# A nanobody against a DUF2288 protein, side chain by side chain

A tyrosine on one of the target's strands offers a binder both an aromatic ring to lean on and a partner for hydrogen bonds. Around it lie hydrophobic side chains from helix and strand, a loop proline and several charged residues. The target is a DUF2288 domain-containing protein from Kangiellaceae, and the binder is a nanobody (VHH). All structures and binding effects here come from computation, not from experiment.

Target sequence: MNKDKDSQQNDLEQKTDSFTQLTPREELVAKLNGETAIVAWKEIERFFAKGNLLLIDQDVDLINCAADLSLDNAEEIKPLIDSEKIQRMPMEFVKENCKPETEFWTVVVAPYILSQLKK

Starting nanobody: EVQLVESGGGLVQAGGSLRLSCAASGFTFRDDQMYWYRQAPGKQRVVVASILGLVLAEYSNSVKGRFTISRDNAKNTVYLQMNSLKPEDTAVYYCARSDFGSDSGELHWGQGTQVTVSS

Here is the predicted structure of the unmutated complex.
């Protein structure tokens, strides 16, 4: 990114302009990817208790899901809800899968905390 | 100033359907928890459904499976789709709003819309 010197830019003259020419969605995806972290269950259990923790199925692309939720892209989100690939963290899942050190990929998309079990 | 205006109430025969709308203004709609309450004649006002964000919906046991809460953030509107209506669903229905991040817990209320289900 920036420098370090105002130059690559331009190198970037080719780029920055410029710099990297991302679409708004691509910028959002990059931001969300940078904000995604591995977090232990004990750190996110409070959000389960509060009622705003979502479980994202392991075969779903977490960052694309997060972007679609952030953009209110109902056309993409509704099928995932209907098939329970996005759902409020279920008590049964917690009982079967969560010990204090169980790790989740986690990203915040207010008002939600999105979590995906890390293998 | 927060304003909530309900509409869509009316008289319907048992087994029928109605869709209530709640137009909201005066706040950042997207992040708030929105509610439908109802008050039957001579009874206290009770929660029927709530929704946080686009996806976290909850329902009272008496309406689960028959009613669906939803929201359209582009239109700043919350809906209650009421199916398989019964005479005991007769009530004034109120839209309410709470800032999910607020510690006050205070609800802002609409004026209500009457739903009457005849047998």
């Amino acid at each position: 990114m920036n420098k370090d010197k105002d130059s690559q830019q331009n190198d970037l003259e080719q780029k920055t302009d410029s710099f990297t020419q991302l679409t708004p969605r691509e910028e959002l995806v990059a931001k969300l990817n940078g904000e995604t972290a591995i977090v232990a269950w004990k750190e996110i259990e409070r959000f389960f208790a509060k009622g705003n923790l979502l479980l994202i199925d392991q075969d779903v692309d977490l960052i694309n899901c997060a972007a679609d939720l952030s953009l209110d892209n109902a056309e993409e989100i509704k099928p995932l809800i209907d098939s329970e690939k996005i759902q409020r963290m279920p008590m049964e899942f917690v009982k079967e899968n969560c010990k204090p050190e169980t790790e989740f990929w986690t990203v915040v998309v207010a008002p939600y905390i999105l979590s995906q079990l890390k293998k | 100033e927060v304003q909530l205006v309900e509409s869509g109430g009316g008289l319907v025969q048992a087994g029928g359907s109605l869709r209530l709308s709640c137009a909201a203004s005066g706040f950042t709609f997207r992040d708030d928890q929105m509610y439908w309450y109802r008050q039957a004649p001579g009874k206290q006002r009770v929660v029927v459904a709530s929704i946080l964000g686009l996806v976290l919906a909850e329902y009272s046991n008496s309406v689960k499976g028959r009613f669906t809460i939803s929201r359209d953030n582009a239109k700043n509107t919350v809906y209650l789709q009421m199916n398989s209506l019964k005479p005991e669903d007769t009530a004034v229905y109120y839209c309410a709003r709470s800032d999910f991040g607020s510690d006050s817990g205070e609800l802002h209320w609409g004026q209500g819309t009457q739903v009457t289900v005849s047998s």

Numbering runs sequentially along each chain and follows no antibody scheme. At the start, the nanobody's CDR2 loop gathers L52, L54, V55 and L56 around that tyrosine, target Y112. Binder R30 and E58 form salt bridges with target D72 and R88 respectively, while F100 in CDR3 rests against target K50 and N52. Each trial is compared with the parent sequence, meaning the best design up to that point.

## CDR1 and the target's loops

Problem: What does the mutation R30Y do in CDR1?

Solution: It is predicted to destabilize the complex. R30 pairs with target D72 and donates a hydrogen bond to the backbone of target L69. The variant cannot be placed reliably, but a neutral tyrosine cannot form that salt bridge, which may account for the loss.

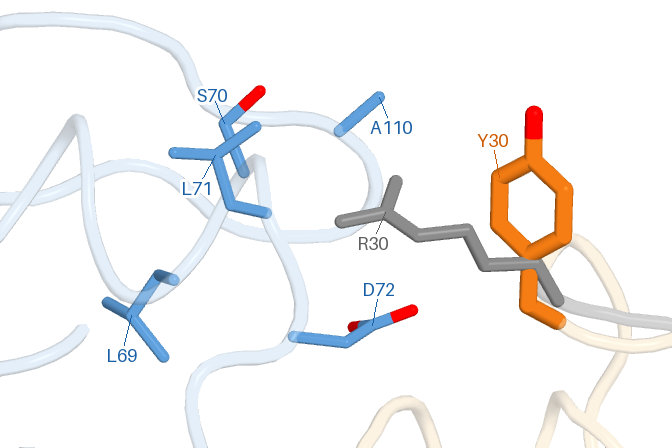
R30Y overlaid on the parent's pose near target L69, D72 and A110, with the old side chain gray, the new one orange and target residues blue. The close-ups each come from a single predicted structure, whose polar contacts are dashed; the text goes by what most predictions agree on, which may be fewer bonds.

Problem: How does the neighboring mutation D31L fare?

Solution: Predicted affinity decreases. Binder D31 only grazes target A110 and P111. Leucine might seem a natural partner for these nonpolar residues, but the variant yields no trustworthy structure, and the old contacts do not explain the result.

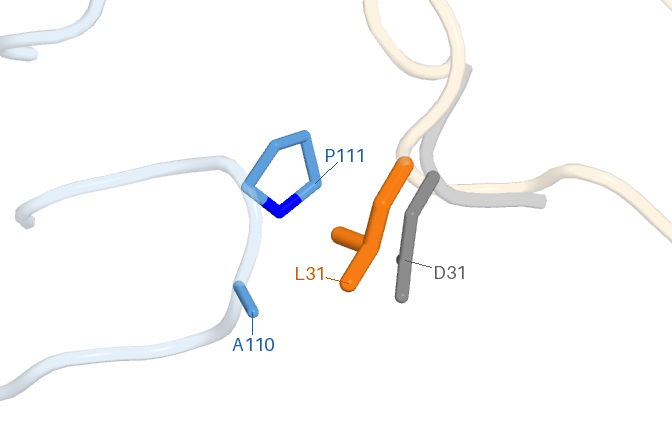
D31L superimposed on the parent's pose beside target A110 and P111.

Problem: What if D31K reverses the charge there?

Solution: The modelled interaction gets weaker, and the lysine's contacts are uncertain. Since both a hydrophobic and a positive replacement do worse, the aspartate may contribute more than its light contact suggests.

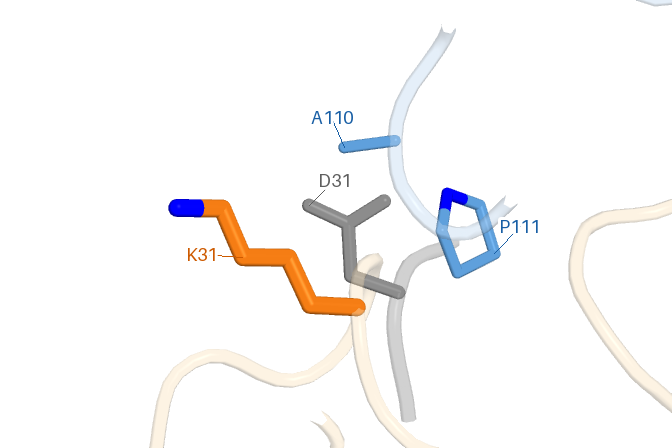
D31K with target A110 and P111.

## CDR2 around target P111 and Y112

Problem: What follows when L52Y and G53Y put two tyrosines into CDR2?

Solution: Together they are predicted to be damaging. Binder L52 lies against target P111 and makes a backbone hydrogen bond to target Y112, while G53 brushes both. No dependable binding geometry emerges for the variant. Two rings may crowd this spot, though neither can be blamed individually.

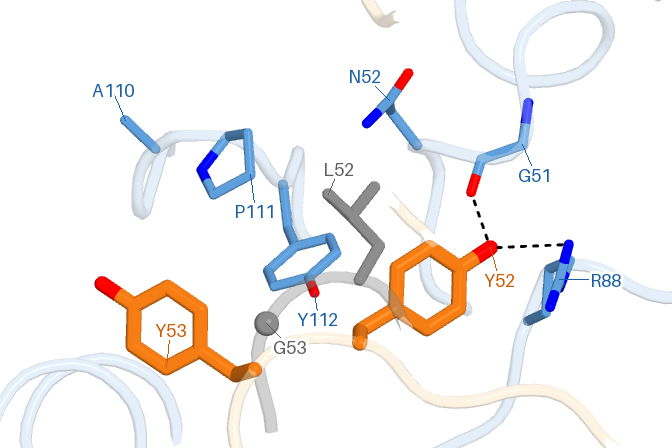
L52Y and G53Y among target N52, R88, P111 and Y112.

Problem: What does a smaller mutation, G53T, do alone?

Solution: It lowers predicted affinity. The model cannot say where threonine sits relative to target P111 and Y112. Glycine takes little room and allows backbone angles that a branched residue resists, and either property could matter here.

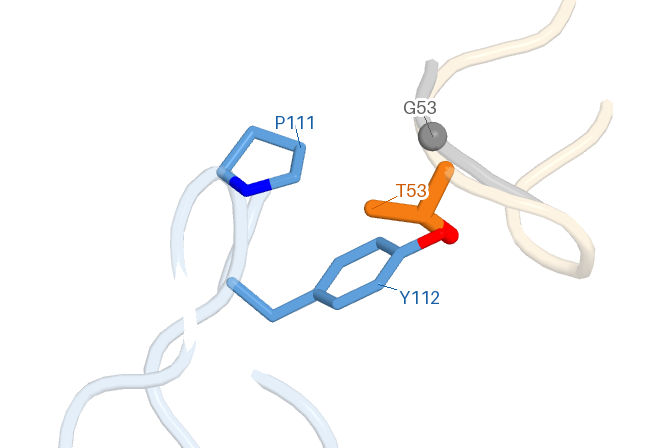
G53T laid onto the parent's pose next to target P111 and Y112.

Problem: How does the complex respond to L52D?

Solution: The mutation is predicted to destabilize it. The aspartate's contacts are unresolved, but leucine gives the ring of target P111 a nonpolar partner, and burying a charge in its place is probably costly. The starting design remains the parent sequence.

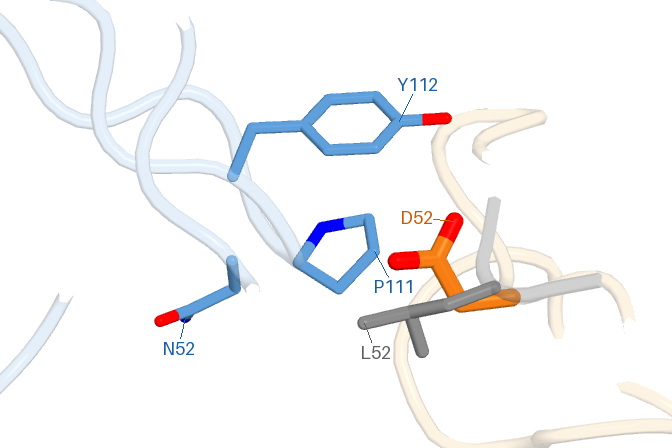
L52D overlaid on the parent's pose, with target N52, P111 and Y112.

## CDR2 and CDR3 across the helices and strands

Problem: What is the effect of L56F in CDR2?

Solution: It is predicted to stabilize the complex and is carried forward. Leucine contacts target N52, L54, R88 and Y112. Phenylalanine keeps target L54 and Y112, reaches I81 and makes a backbone hydrogen bond to R88.

The nanobody also shifts. Binder L52 and L54 lose their backbone hydrogen bonds to target Y112, and F100 trades packing against target K50 for A110, P111 and I113. The gain may owe as much to this resettling as to the ring itself.

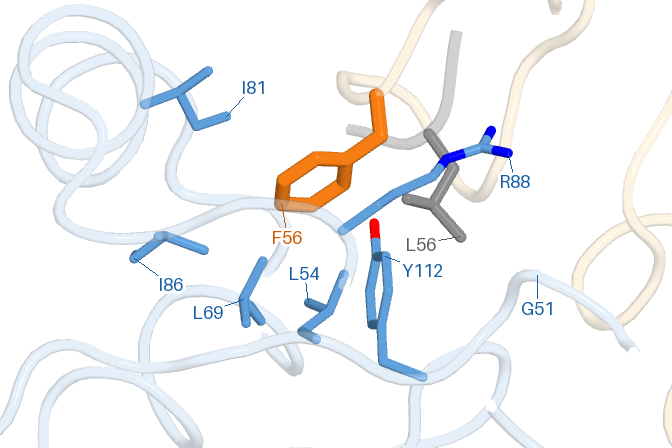
L56F among target L54, I81, R88 and Y112.

Problem: What happens when E58W in CDR2 accompanies F100Y in CDR3?

Solution: Predicted affinity decreases sharply. In the parent sequence, E58 forms a salt bridge with target R88, and F100 nestles among target V108, A110, P111 and I113. The variant has no reliable placement. Losing the charge pair or pushing a hydroxyl into a nonpolar patch could each hurt, and this trial cannot separate them.

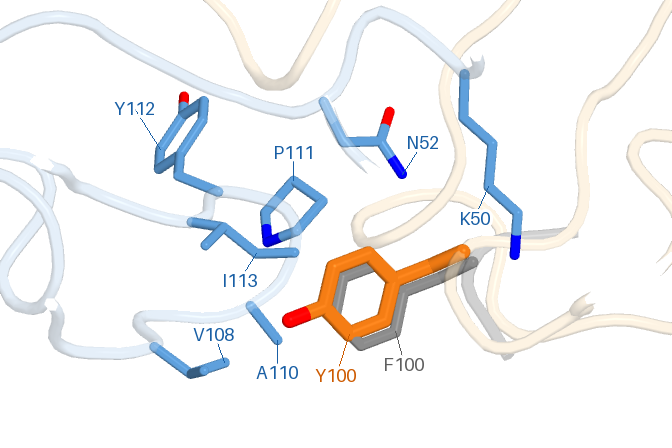
F100Y with target K50, V108, A110, P111 and I113.

Problem: What comes of enlarging a CDR2 side chain with V55F?

Solution: The modelled interaction gets much stronger, and F55 joins the parent sequence. Valine reaches only target I81, whereas phenylalanine spreads across target L69, D72, A74, I77, K78 and I81. The broad ring appears to fill a largely helical, nonpolar surface that valine is too short to cover. Even the charged residues there offer carbon atoms for packing.

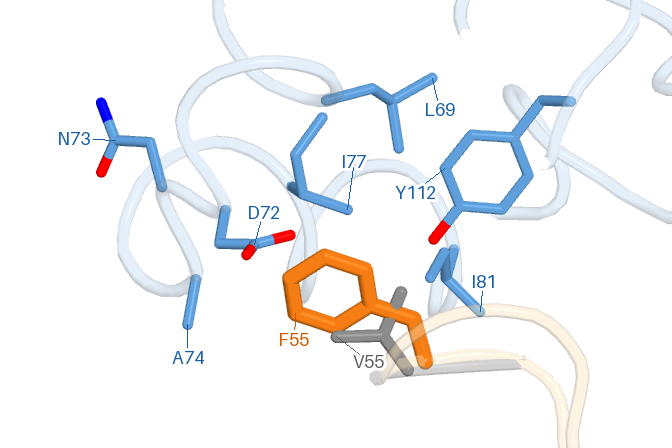
V55F against target L69, D72, A74, I77 and I81.

Problem: How does the polar mutation F100Q perform in CDR3?

Solution: It is predicted to be damaging. Glutamine forms a hydrogen bond with target N52 but gives up the ring's contacts with target V108, A110, P111 and I113, along with a backbone hydrogen bond to K50. Binder D103 gains a salt bridge to target K50, while binder D31 and F56 lose target A110 and Q87 respectively. The new polar links apparently do not repay the lost packing.

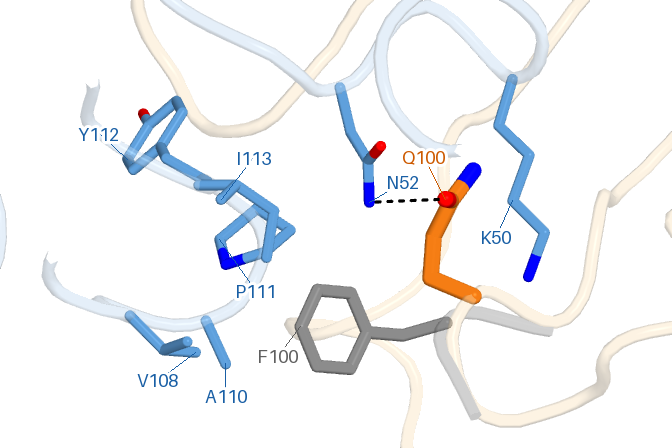
F100Q near target K50, N52, V108 and I113.

Problem: What do Q33N in CDR1 and F55G in CDR2 do together?

Solution: They are predicted to destabilize the complex severely. Binder Q33 makes hydrogen bonds to target R88 and the backbone of target K50, which a shorter asparagine might not reach. Glycine removes the whole ring from the helical patch. With no credible structure for the variant, each mutation's share is unknown.

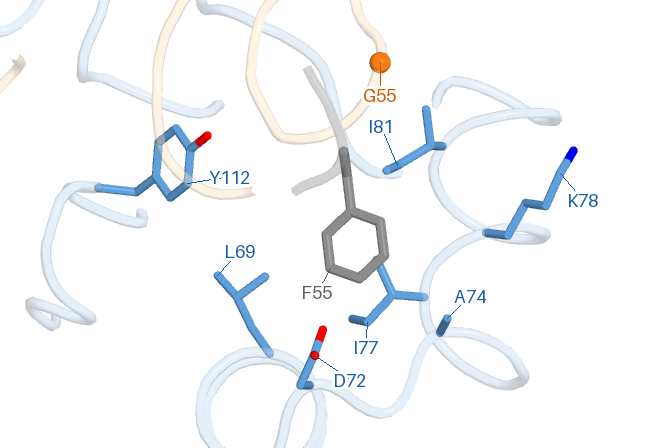
F55G with target L69, A74, I77, K78 and I81.

Problem: With F55 in place, what does the reversion F56L do?

Solution: Predicted affinity decreases. Leucine retains target L54, I81 and Y112 and the backbone hydrogen bond to R88, but no longer lies against target I86, Q87 and R88. Binder F55 also loses target L69, suggesting that the two rings support each other's fit.

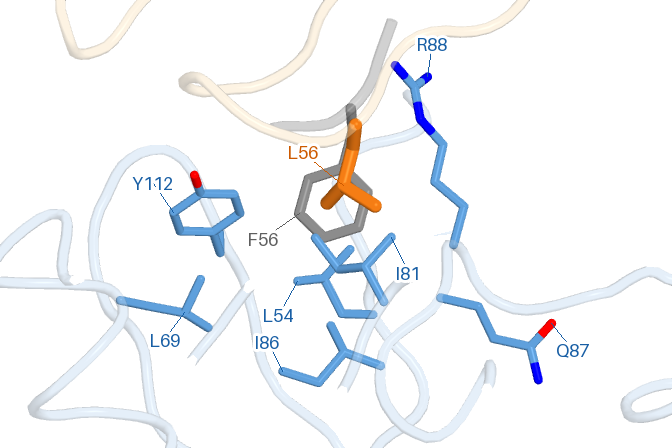
F56L beside target L54, I81, I86, Q87, R88 and Y112.

Problem: What results from combining F56W with G101Y in CDR3?

Solution: The pair is predicted to be advantageous, and both mutations enter the parent sequence. Tryptophan keeps target L54, I81, I86, R88 and Y112 and adds L69, giving up Q87 and the backbone hydrogen bond to R88. Binder E58 loses its packing against target R88 but keeps the salt bridge.

Binder Y101 just skims target A110, where glycine has no lasting contact. The contacts make the larger ring at 56 a plausible source of the gain, but neither mutation is tested alone.

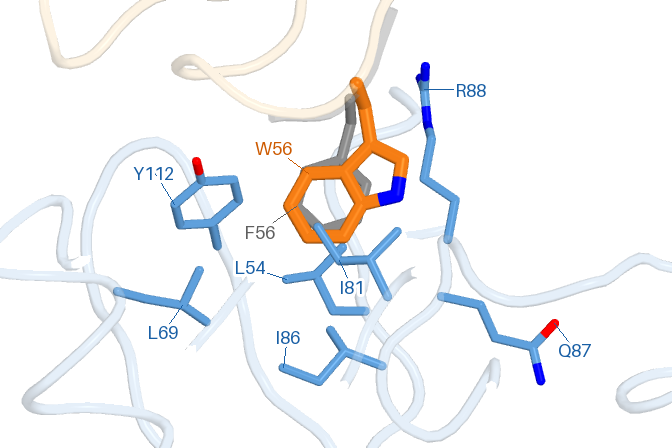
F56W among target L54, L69, I81, I86, R88 and Y112.

## The helical patch and the surrounding loops

Problem: How do G53D and Y101F fare as a pair?

Solution: The modelled interaction gets far weaker. Binder D53 presses against target P111 and Y112 and forms a hydrogen bond with the latter, while F101 makes no persistent contact. Meanwhile binder L52 loses target R88, and F55 loses target D72 and K78. Aspartate may gain its contacts by displacing its neighbors, although Y101F could also contribute.

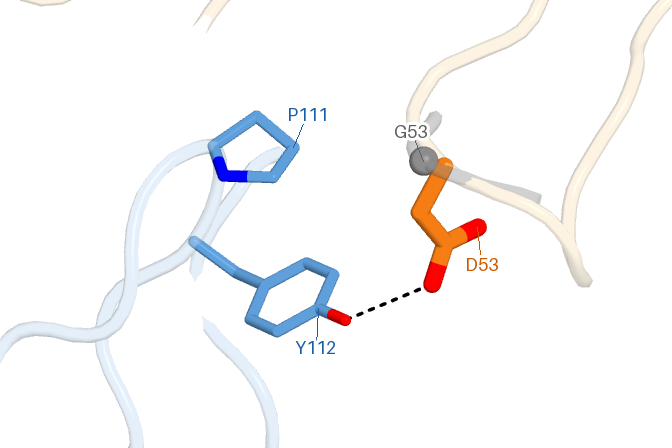
G53D next to target P111 and Y112.

Problem: What changes when F55L swaps the ring for an aliphatic side chain?

Solution: Predicted affinity falls. Leucine holds target I77 and I81 but lets go of L69, D72, A74 and K78. Hydrophobic character alone seems insufficient without the ring's reach.

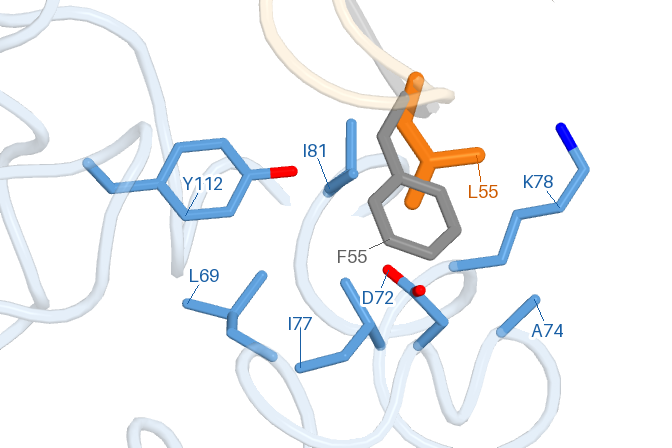
F55L with target L69, A74, I77, K78 and I81.

Problem: What does R30K do in CDR1?

Solution: It is predicted to be tolerated, with about the same affinity, and the parent sequence keeps R30. Lysine loses the salt bridge to target D72 and only brushes target A110 and P111. That bridge therefore seems dispensable in this design. Positive charge or a flexible shape may distinguish lysine from the earlier tyrosine, though the parent sequences differ.

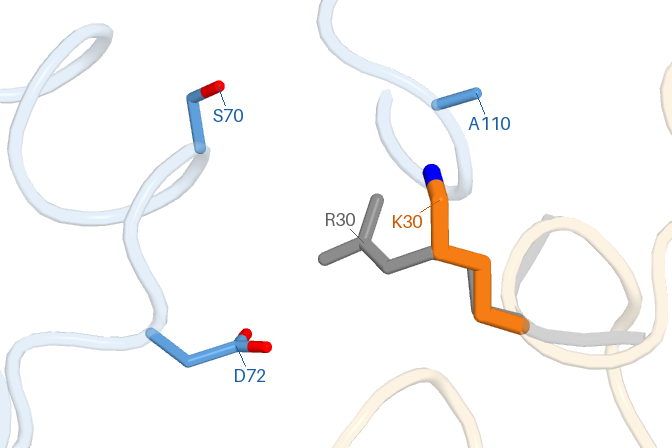
R30K near target S70, D72 and A110.

Problem: What happens when F55V restores the starting residue?

Solution: A large decrease in predicted affinity follows. Of the whole patch under the ring, valine touches only target I81. It covers less than leucine and costs more, consistent with a need for reach at this position.

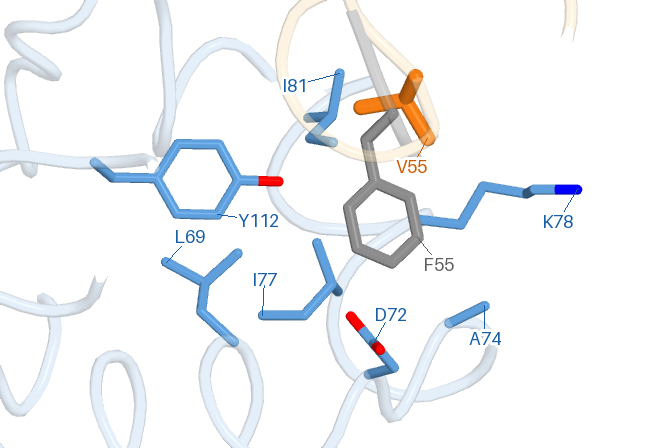
F55V beside target L69, D72, I77 and I81.

Problem: How does F55A fare alongside L107Y in CDR3?

Solution: The combination is predicted to be highly damaging. Alanine scarcely reaches target I81, and binder W56 loses target L69. Neither leucine nor tyrosine at binder position 107 steadily contacts the target. The other variants at 55 point to the missing ring as the likely cause, but an indirect effect of L107Y cannot be excluded.

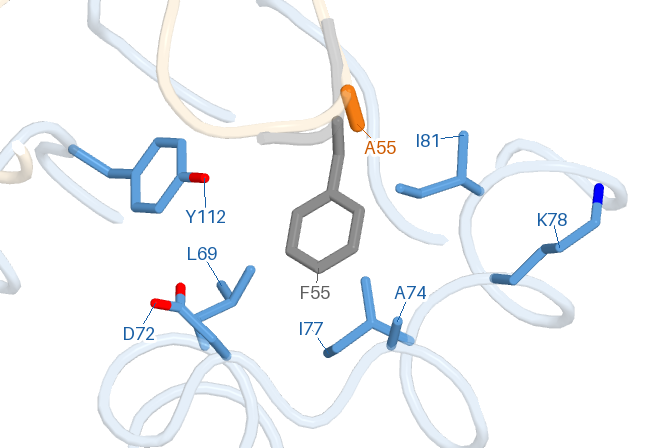
F55A with target L69, A74, I77, I81 and Y112.

## The whole interface

The best design overall carries V55F, L56W and G101Y relative to the start. Its predicted interaction is far stronger, and its interface is modelled with confidence.

Final nanobody: EVQLVESGGGLVQAGGSLRLSCAASGFTFRDDQMYWYRQAPGKQRVVVASILGLFWAEYSNSVKGRFTISRDNAKNTVYLQMNSLKPEDTAVYYCARSDFYSDSGELHWGQGTQVTVSS

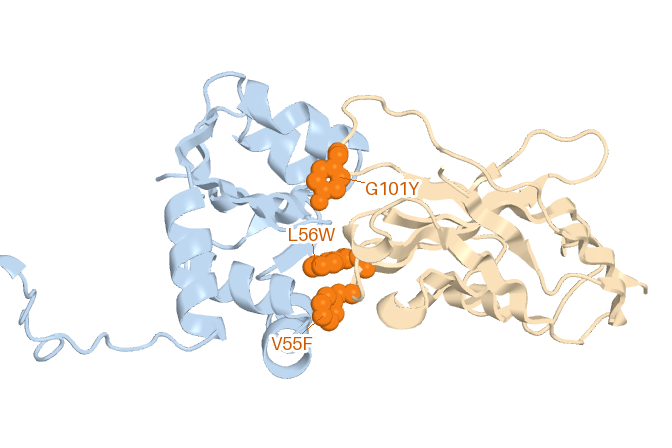
The whole final complex, with the target pale blue, the binder pale orange and side chains that differ from the start as orange spheres.

The predictions favor two adjacent aromatic residues in CDR2. Phenylalanine at binder position 55 has the clearest support, covering the target patch formed by L69, A74, I77 and I81. Position 56 suits a large ring against target L54, I86, R88 and Y112: phenylalanine outperforms leucine, and tryptophan does better still when paired with Y101. In CDR3, phenylalanine at 100 is preferred to glutamine on the nonpolar surface of target V108, A110, P111 and I113.

Around these rings, the favored binder keeps a hydrophobic L52, a glycine at 53 and an aspartate at 31, with either arginine or lysine at 30. It also retains Q33 and E58, polar partners for target R88, although neither is tested alone. The predictions argue against shrinking 55 or 56, adding bulk at 53, or putting an acid at 52 or a polar amide at 100, even when the change brings a new hydrogen bond.